# Side-chain replacements in a minibinder against a TfoX domain protein

The target is a TfoX N-terminal domain-containing protein from Pseudomonadota.

Target sequence: MRARSEYLDWLIDELAPLGPIRARRMFGAWGLYCDEAFFAIVDDDVLYLKADDVSRAAFVAAATRPFSYAVRGKTQTMSYYTLPDAALDDTSELLRWARTAFEAALRAQATKRKS

Starting binder sequence: SELIEKAKKIVSRLENAEIKDEDSLSDQEELAYELFKLISKDPEFDEYKKEAVSLFEEGASFIVEKIKKVPSISEADKDFTYEMYQVYLNALKD

Folding the sequences together gives this model.
């Protein structure tokens, strides 16, 4: 079982004002849930925040990078984006972007519960 | 080939594993990720692409099917597991 990194522990503490945070190991990374809504991935100590059709433009406008990986030189992406650089040392900005991701996760949960 | 034999061993481990809770699910997801890395980074991948992709699909399907019957695993965890399987599978098929 992989142990939590110092970065992940710090991040969970910083995100506590968002709500109850659960971290789970998954596919070589950590998944983060707030109030059991999956909203973020932490891979190699980089935070990636869930985006959807409502929020994606904000992440793109902030020049963030999507979660991606290469298979034999071909890049695949998911709709999870890094923090903007301005948020790296700014807890209020970290929480603002994390709340945006949490809201996207709540929208995704609401859609699945209705279908 | 050595790639295919290694992949088959991992798939056998995934087939035989019991998933009963979040920790055992996470353990099997780690193993499935090791399978993804093995096949996606191996120089033989292009030569054996069809067979390697089929083995990944088979291995991941053992996780997906088993967790459907495990009430202690949340629907959020089941949904994300399926989504990641699809992402990795599509990446390998390209």
């Amino acid at each position: 079982m992989r142990a939590r990194s110092e970065y992940l522990d710090w991040l969970i503490d910083e995100l506590a004002p968002l709500g109850p945070i659960r971290a789970r190991r998954m596919f070589g990374a950590w998944g983060l849930y707030c109030d059991e809504a999956f909203f973020a991935i932490v891979d190699d100590d980089v935070l990636y925040l869930k985006a959807d059709d409502v929020s994606r433009a904000a992440f793109v406008a902030a020049a963030t990078r999507p979660f991606s990986y290469a298979v034999r030189g071909k890049t695949q992406t998911m709709s999870y984006y890094t923090l903007p650089d301005a948020a790296l040392d700014d807890t209020s900005e970290l929480l603002r972007w994390a709340r945006t991701a949490f809201e996207a996760a709540l929208r995704a949960q609401a859609t699945k519960r209705k279908s | 080939s050595e790639l295919i034999e290694k992949a088959k061993k991992i798939v056998s481990r995934l087939e035989n594993a019991e998933i009963k809770d979040e920790d055992s699910l996470s353990d099997q997801e780690e193993l499935a990720y090791e399978l993804f890395k093995l096949i996606s980074k191996d120089p033989e991948f292009d030569e054996y692409k069809k067979e390697a992709v089929s083995l990944f699909e088979e291995g991941a399907s053992f996780i997906v099917e088993k967790i459907k019957k495990v009430p202690s695993i949340s629907e959020a965890d089941k949904d994300f597991t399926y989504e990641m399987y699809q992402v990795y599978l599509n990446a390998l098929k390209d």

All structures, and every gain, loss or neutral effect described here, are computed estimates rather than measurements.

## Helix 2 and the binder's loops

The first mutant is Glu30Leu + Asp94Leu. In the starting binder, Glu30 on helix 2 forms a salt bridge with target Arg2, and the terminal Asp94 hydrogen-bonds through its backbone to target Lys74. Predicted binding is greatly reduced, so the starting design remains the current lead. The mutant cannot be placed reliably on the target, leaving the cause unclear.

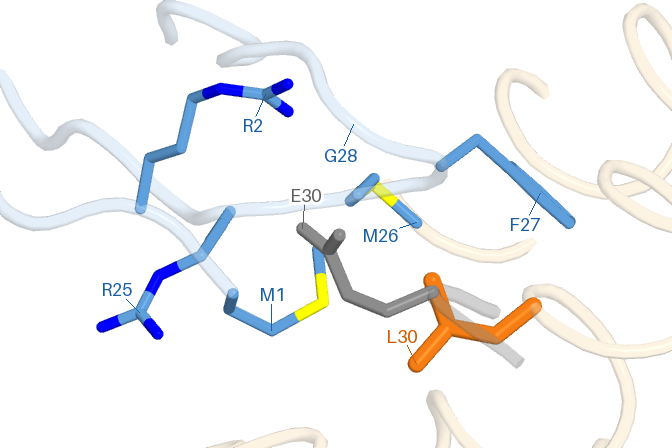
Glu30Leu beside target Arg2, Phe27 and Gly28, with the old side chain gray, the new one orange and target residues blue. Each close-up shows one of several predicted models, with close polar atoms joined by dashes; the text goes by what most predictions agree on, which may be fewer bonds.

In Ser26Gln + Thr81Val, the original serine hydrogen-bonds to target Arg24 and the Arg25 backbone, while the threonine on helix 4 only grazes target Arg24 and Phe27. The predicted effect is negative. No dependable bound structure emerges, though glutamine may be too long for the serine's place.

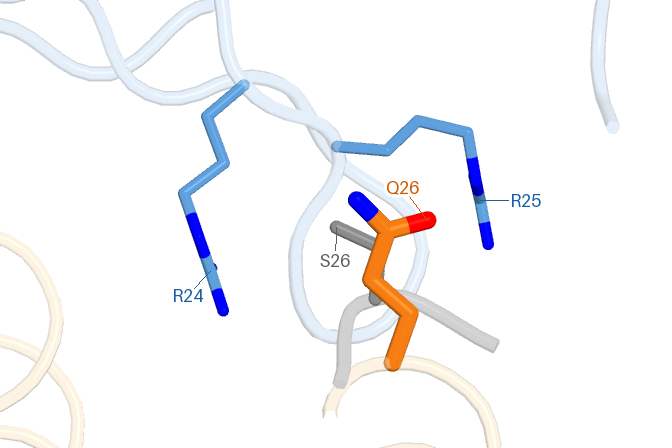
Ser26Gln beside target Arg24 and Arg25.

Asp23Glu lengthens a helix 2 residue in faint contact with target Arg25. Predicted binding is essentially unchanged, and the replacement is not kept. The glutamate reaches target Met1, a contact that apparently adds little.

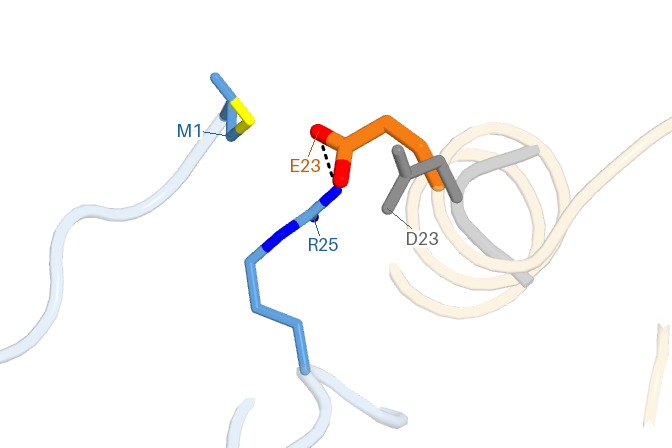
Asp23Glu with target Met1 and Arg25.

Asp42Ser + Asp94Gln removes two loop charges, one just brushing target Arg72, the other at the residue bonded to target Lys74. Predicted affinity stays about level, and the current lead stands. Ser42 has no lasting partner, and Gln94 rests against target Lys74 without the hydrogen bond, suggesting that neither charge is essential.

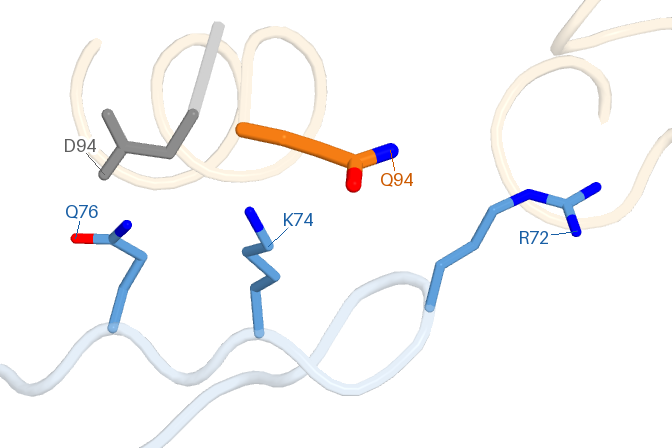
Asp94Gln with target Arg72, Lys74 and Gln76.

## Around target Arg24 and Phe27

Next comes Glu29Asp + Phe36Tyr, both on helix 2. Glu29 pairs with target Arg24 and lies against Met26 and Phe27, while Phe36 covers target Tyr69 and Val71. The modelled interface deteriorates. Asp29 keeps the salt bridge but loses target Met26, and Tyr36 only skims its neighbors, so looser packing at either site could be responsible.

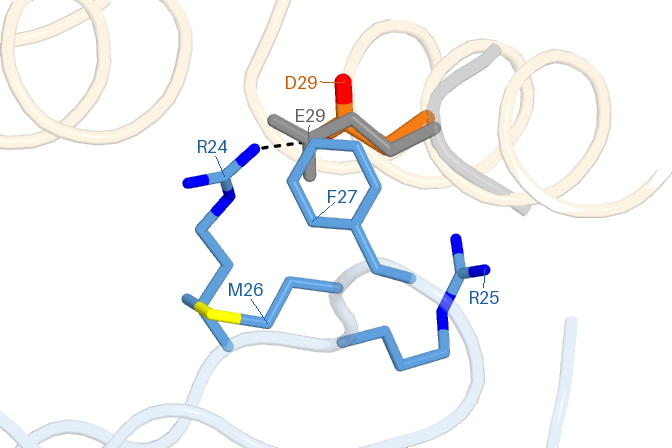
Glu29Asp beside target Arg24, Met26 and Phe27.

Glu30Tyr puts an aromatic ring in place of the acid paired with target Arg2. The predicted effect is neutral, and glutamate stays. Tyr30 lies against target Gly28, and binder Glu83 gains a salt bridge to target Lys112, which may offset the lost charge pair.

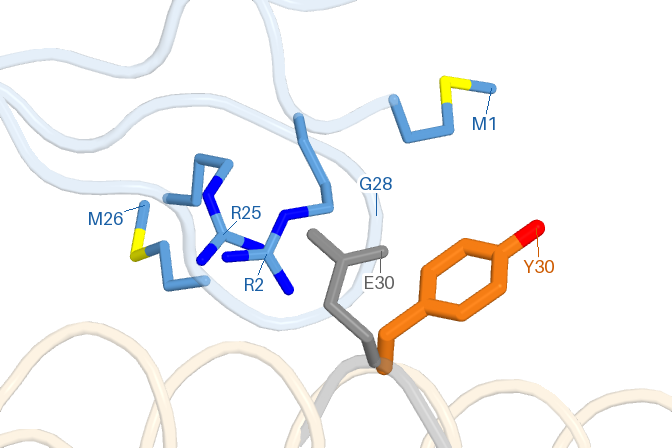
Glu30Tyr with target Arg2 and Gly28.

Glu29Gln keeps the length but removes the charge of the side chain touching target Arg24, Met26 and Phe27. Predicted affinity is much higher, and this mutant becomes the current lead. Gln29 retains the packing and hydrogen-bonds to target Arg24, while binder Glu30 gains hydrogen bonds to the backbone of target Phe27 and Gly28. A neutral amide is probably easier to bury beside nonpolar residues than a carboxylate, which holds water more tightly.

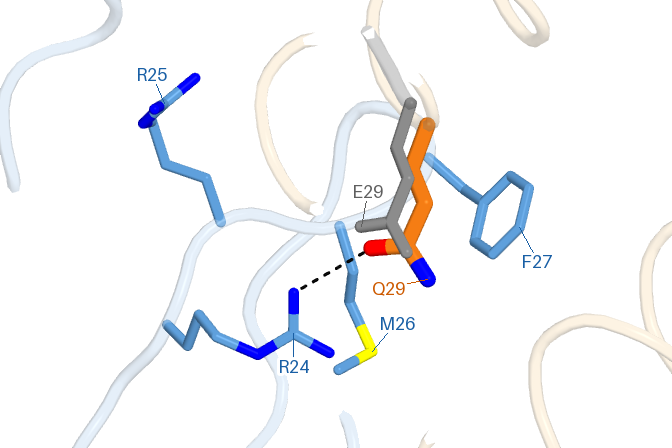
Glu29Gln beside target Arg24, Met26 and Phe27.

Glu22Lys + Asp79Trp alters two salt bridges. Glu22 on helix 2 pairs with target Arg22, close to the like-charged target Glu36, and Asp79 on helix 4 pairs with target Lys112. Predicted binding is reduced. Lys22 does pair with target Glu36, but Trp79 finds no stable contact, and binder Ser26 and Gln29 lose their hydrogen bonds to target Arg24. The losses seem to outweigh the new attraction.

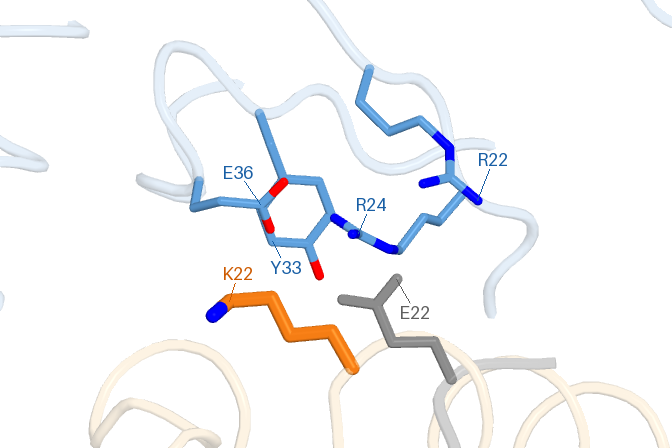
Glu22Lys among target Arg22, Arg24, Tyr33 and Glu36.

## The hydrophobic center

Phe80Thr shrinks a helix 4 residue nestled among target Met26, Phe27, Phe38, Ile41, Met78 and Tyr80. Predicted affinity is lower. Threonine hydrogen-bonds to target Tyr33 and touches Phe38, but probably leaves too much of this nonpolar pocket empty.

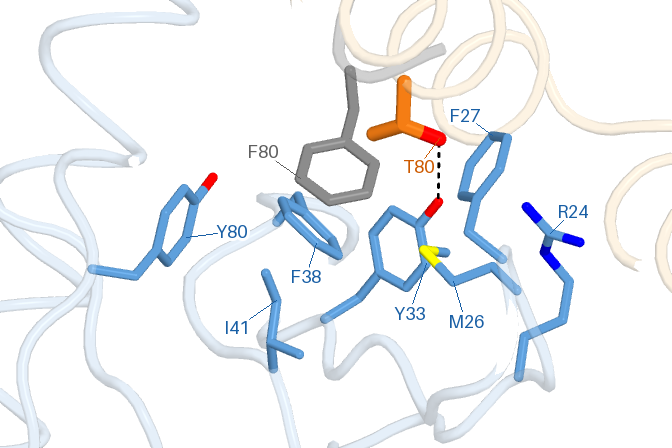
Phe80Thr among target Met26, Phe27, Tyr33, Phe38, Ile41 and Tyr80.

The binder's own Tyr33, on helix 2, lies over target Phe27 and Gly28. With Tyr33Ile, the modelled interface deteriorates sharply. Isoleucine keeps only the Phe27 contact, binder Glu30 loses its bond to that residue's backbone, and binder Phe36 leaves target Tyr69. A flat ring likely fits against the glycine in a way that a branched side chain cannot.

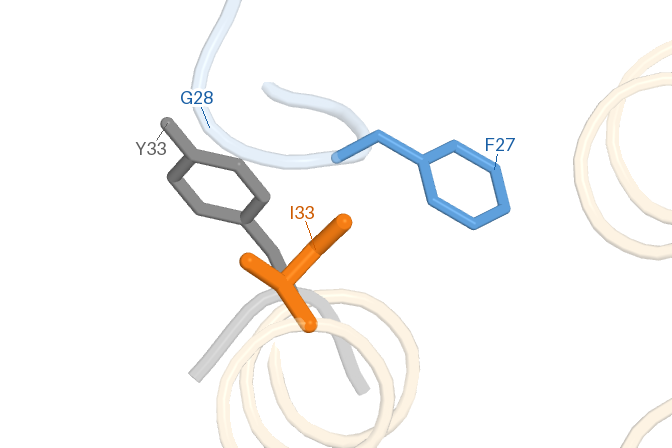
Tyr33Ile with target Phe27 and Gly28.

## The target's Phe27 loop and the binder's C-terminus

Ala32Ile + Asp94Gln combines a helix 2 alanine that has no persistent contact with the terminal aspartate, which now touches target Lys74 and hydrogen-bonds to Gln76. The predicted effect is positive, and both replacements enter the current lead. Ile32 reaches target Phe27, while Gln94 keeps the aspartate's contacts and adds a bond to the target Lys74 backbone. Asp94Gln appeared earlier in a neutral pair, which hints that the added packing matters, but neither replacement is tested alone.

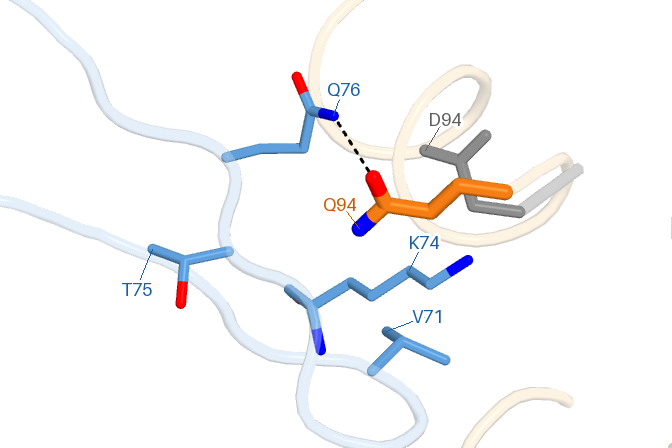
Asp94Gln beside target Val71, Lys74, Thr75 and Gln76.

Glu30His replaces the acid that now holds both target Arg2 and the backbone of Phe27 and Gly28. Predicted binding is reduced. His30 hardly reaches target Phe27, and binder Gln29 loses its bond to target Arg24. Tyrosine may have been tolerated here because Glu30 had not yet formed those backbone bonds, leaving less to lose.

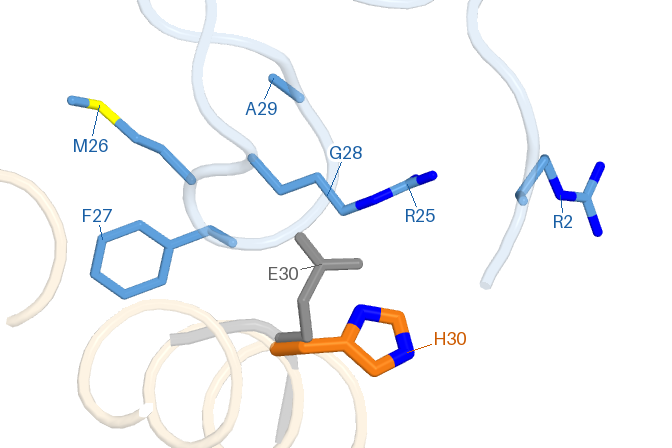
Glu30His with target Arg2, Phe27 and Gly28.

Gln29Met + Asp42Trp exchanges the amide bonded to target Arg24 and the loop residue at the edge of target Arg72. The predicted effect is strongly negative. Met29 still lies against target Met26 and Phe27 but loses the hydrogen bond, Trp42 makes no lasting contact, and binder Asp79 parts from target Lys112. Packing alone may be insufficient at position 29, although the tryptophan could share the blame.

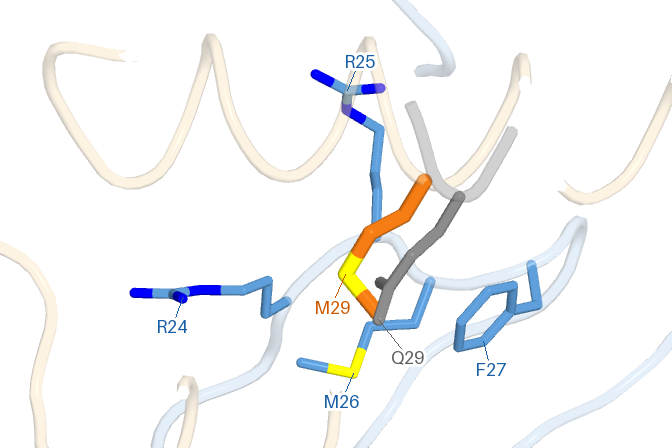
Gln29Met beside target Arg24, Met26 and Phe27.

In Asp77Met + Gln94Trp, the original aspartate on helix 4 pairs with target Arg24 and hydrogen-bonds to target Tyr33, and the glutamine bonds to target Lys74 and Gln76. Lower predicted affinity follows. Met77 touches target Phe38 and Trp94 leans on target Lys74, which apparently fails to repay the lost polar bonds.

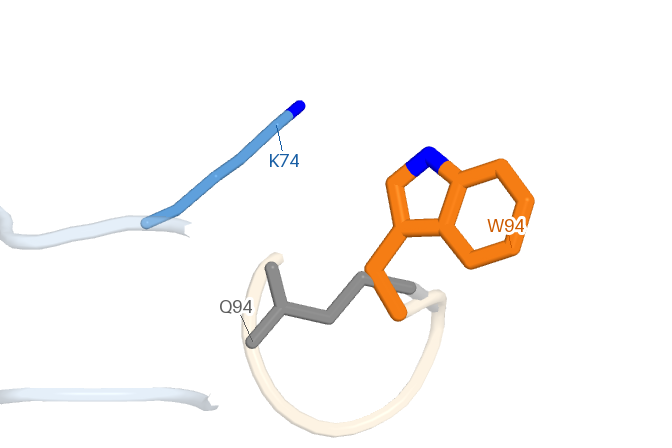
Gln94Trp beside target Lys74, with the old binder overlaid on the new pose.

## Where helices 2 and 4 meet the target

Phe80Ile + Tyr88Met replaces two rings on helix 4, one in the pocket around target Phe38, the other against target Phe27 and Tyr69. The modelled interface improves, making this the current lead. Ile80 touches target Met26, Phe38 and Tyr80, and Met88 keeps the tyrosine's partners. Binder Tyr33, Met84 and Val87 newly reach target Tyr69, Phe67 and Gln76, respectively. Slimmer side chains that remain hydrophobic, unlike the earlier threonine, may let the helices settle closer, though each replacement's share is unknown.

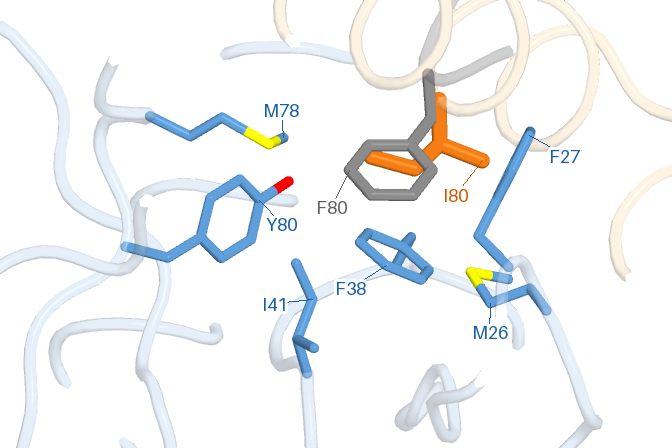
Phe80Ile among target Met26, Phe27, Phe38, Ile41, Met78 and Tyr80.

Gln29Lys puts a positive charge where the amide bonds to target Arg24. The predicted effect is negative. Lysine preserves the packing against target Met26 and Phe27, but neither it nor binder Ser26 bonds to the arginine, plausibly because the two positive groups repel.

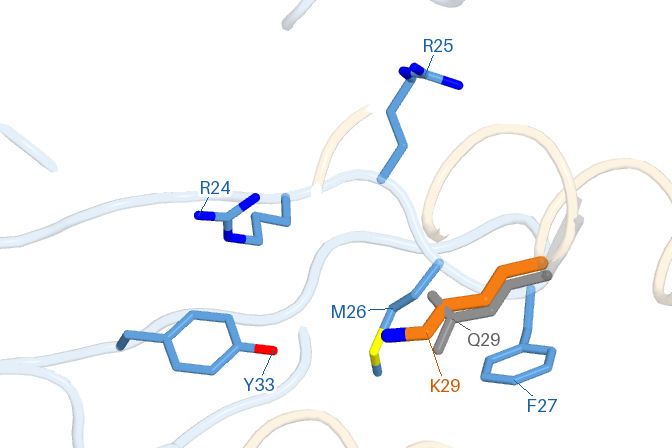
Gln29Lys with target Arg24, Met26 and Phe27.

Leu25Gln + Asp77Thr changes a helix 2 leucine that grazes target Arg24 and the aspartate linking target Arg24 and Tyr33. Predicted binding is about the same, so neither is adopted. Gln25 remains marginal, and Thr77 keeps only the bond to target Tyr33. Binder Gln29 loses its bond to target Arg24, but binder Glu22 and Asp23 now pair with that arginine, perhaps compensating.

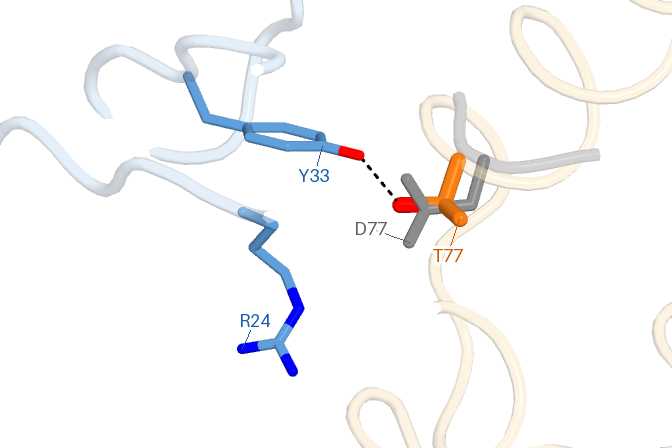
Asp77Thr with target Arg24 and Tyr33.

In Glu30Asp + Met84Phe, the original glutamate holds target Arg2 and the backbone from Met26 to Gly28, while the methionine on helix 4 touches target Phe27, Phe67, Tyr69 and Met78. Predicted affinity hardly moves, and the current lead stands. Asp30 loses the target Met26 bond but adds a salt bridge to Arg25, and Phe84 additionally reaches target Met26 and Ile41. Both seem to preserve the chemistry their sites need.

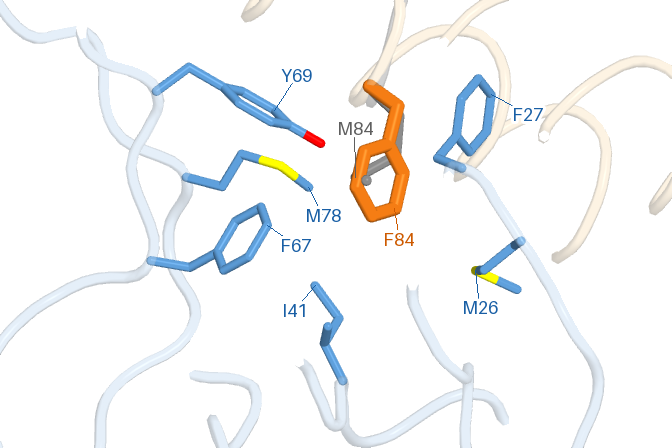
Met84Phe among target Met26, Phe27, Ile41, Phe67, Tyr69 and Met78.

## The whole interface

The best design carries Glu29Gln + Ala32Ile + Phe80Ile + Tyr88Met + Asp94Gln. Its predicted affinity is much higher than the starting binder's, and its interface is modelled with confidence.

Final binder sequence: SELIEKAKKIVSRLENAEIKDEDSLSDQQELIYELFKLISKDPEFDEYKKEAVSLFEEGASFIVEKIKKVPSISEADKDITYEMYQVMLNALKQ

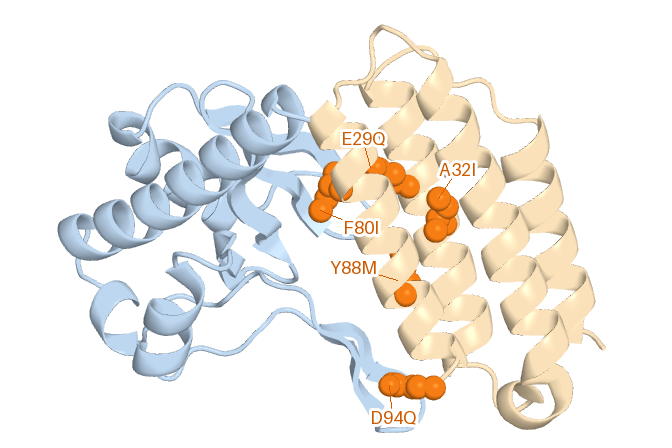
The final complex, with the target pale blue, the binder pale orange and side chains that differ from the start as orange spheres.

The predictions favor a binder that surrounds target Met26, Phe27 and Tyr69 with hydrophobic side chains from helices 2 and 4. That means an aromatic ring at binder position 33 and sizeable nonpolar residues at 80, 84 and 88. Ile80 with Met88, and Ile32 with Gln94, are supported only as pairs.

Beside this patch, the predictions favor glutamine at binder position 29, long enough to pack and able to hydrogen-bond to target Arg24 without carrying a charge. With it in place, an acid at position 30 is preferred for engaging target Arg2 and the Phe27 loop backbone. Binder positions 23, 25 and 42 appear to offer little.

Replacements to avoid in the binder are isoleucine at 33, a charge at 29, histidine at 30 and a small polar residue at 80. Paired mutants also argue, less directly, for keeping Ser26 and Phe36, and against trading the polar contacts at 29, 77, 79 and 94 for hydrophobic bulk.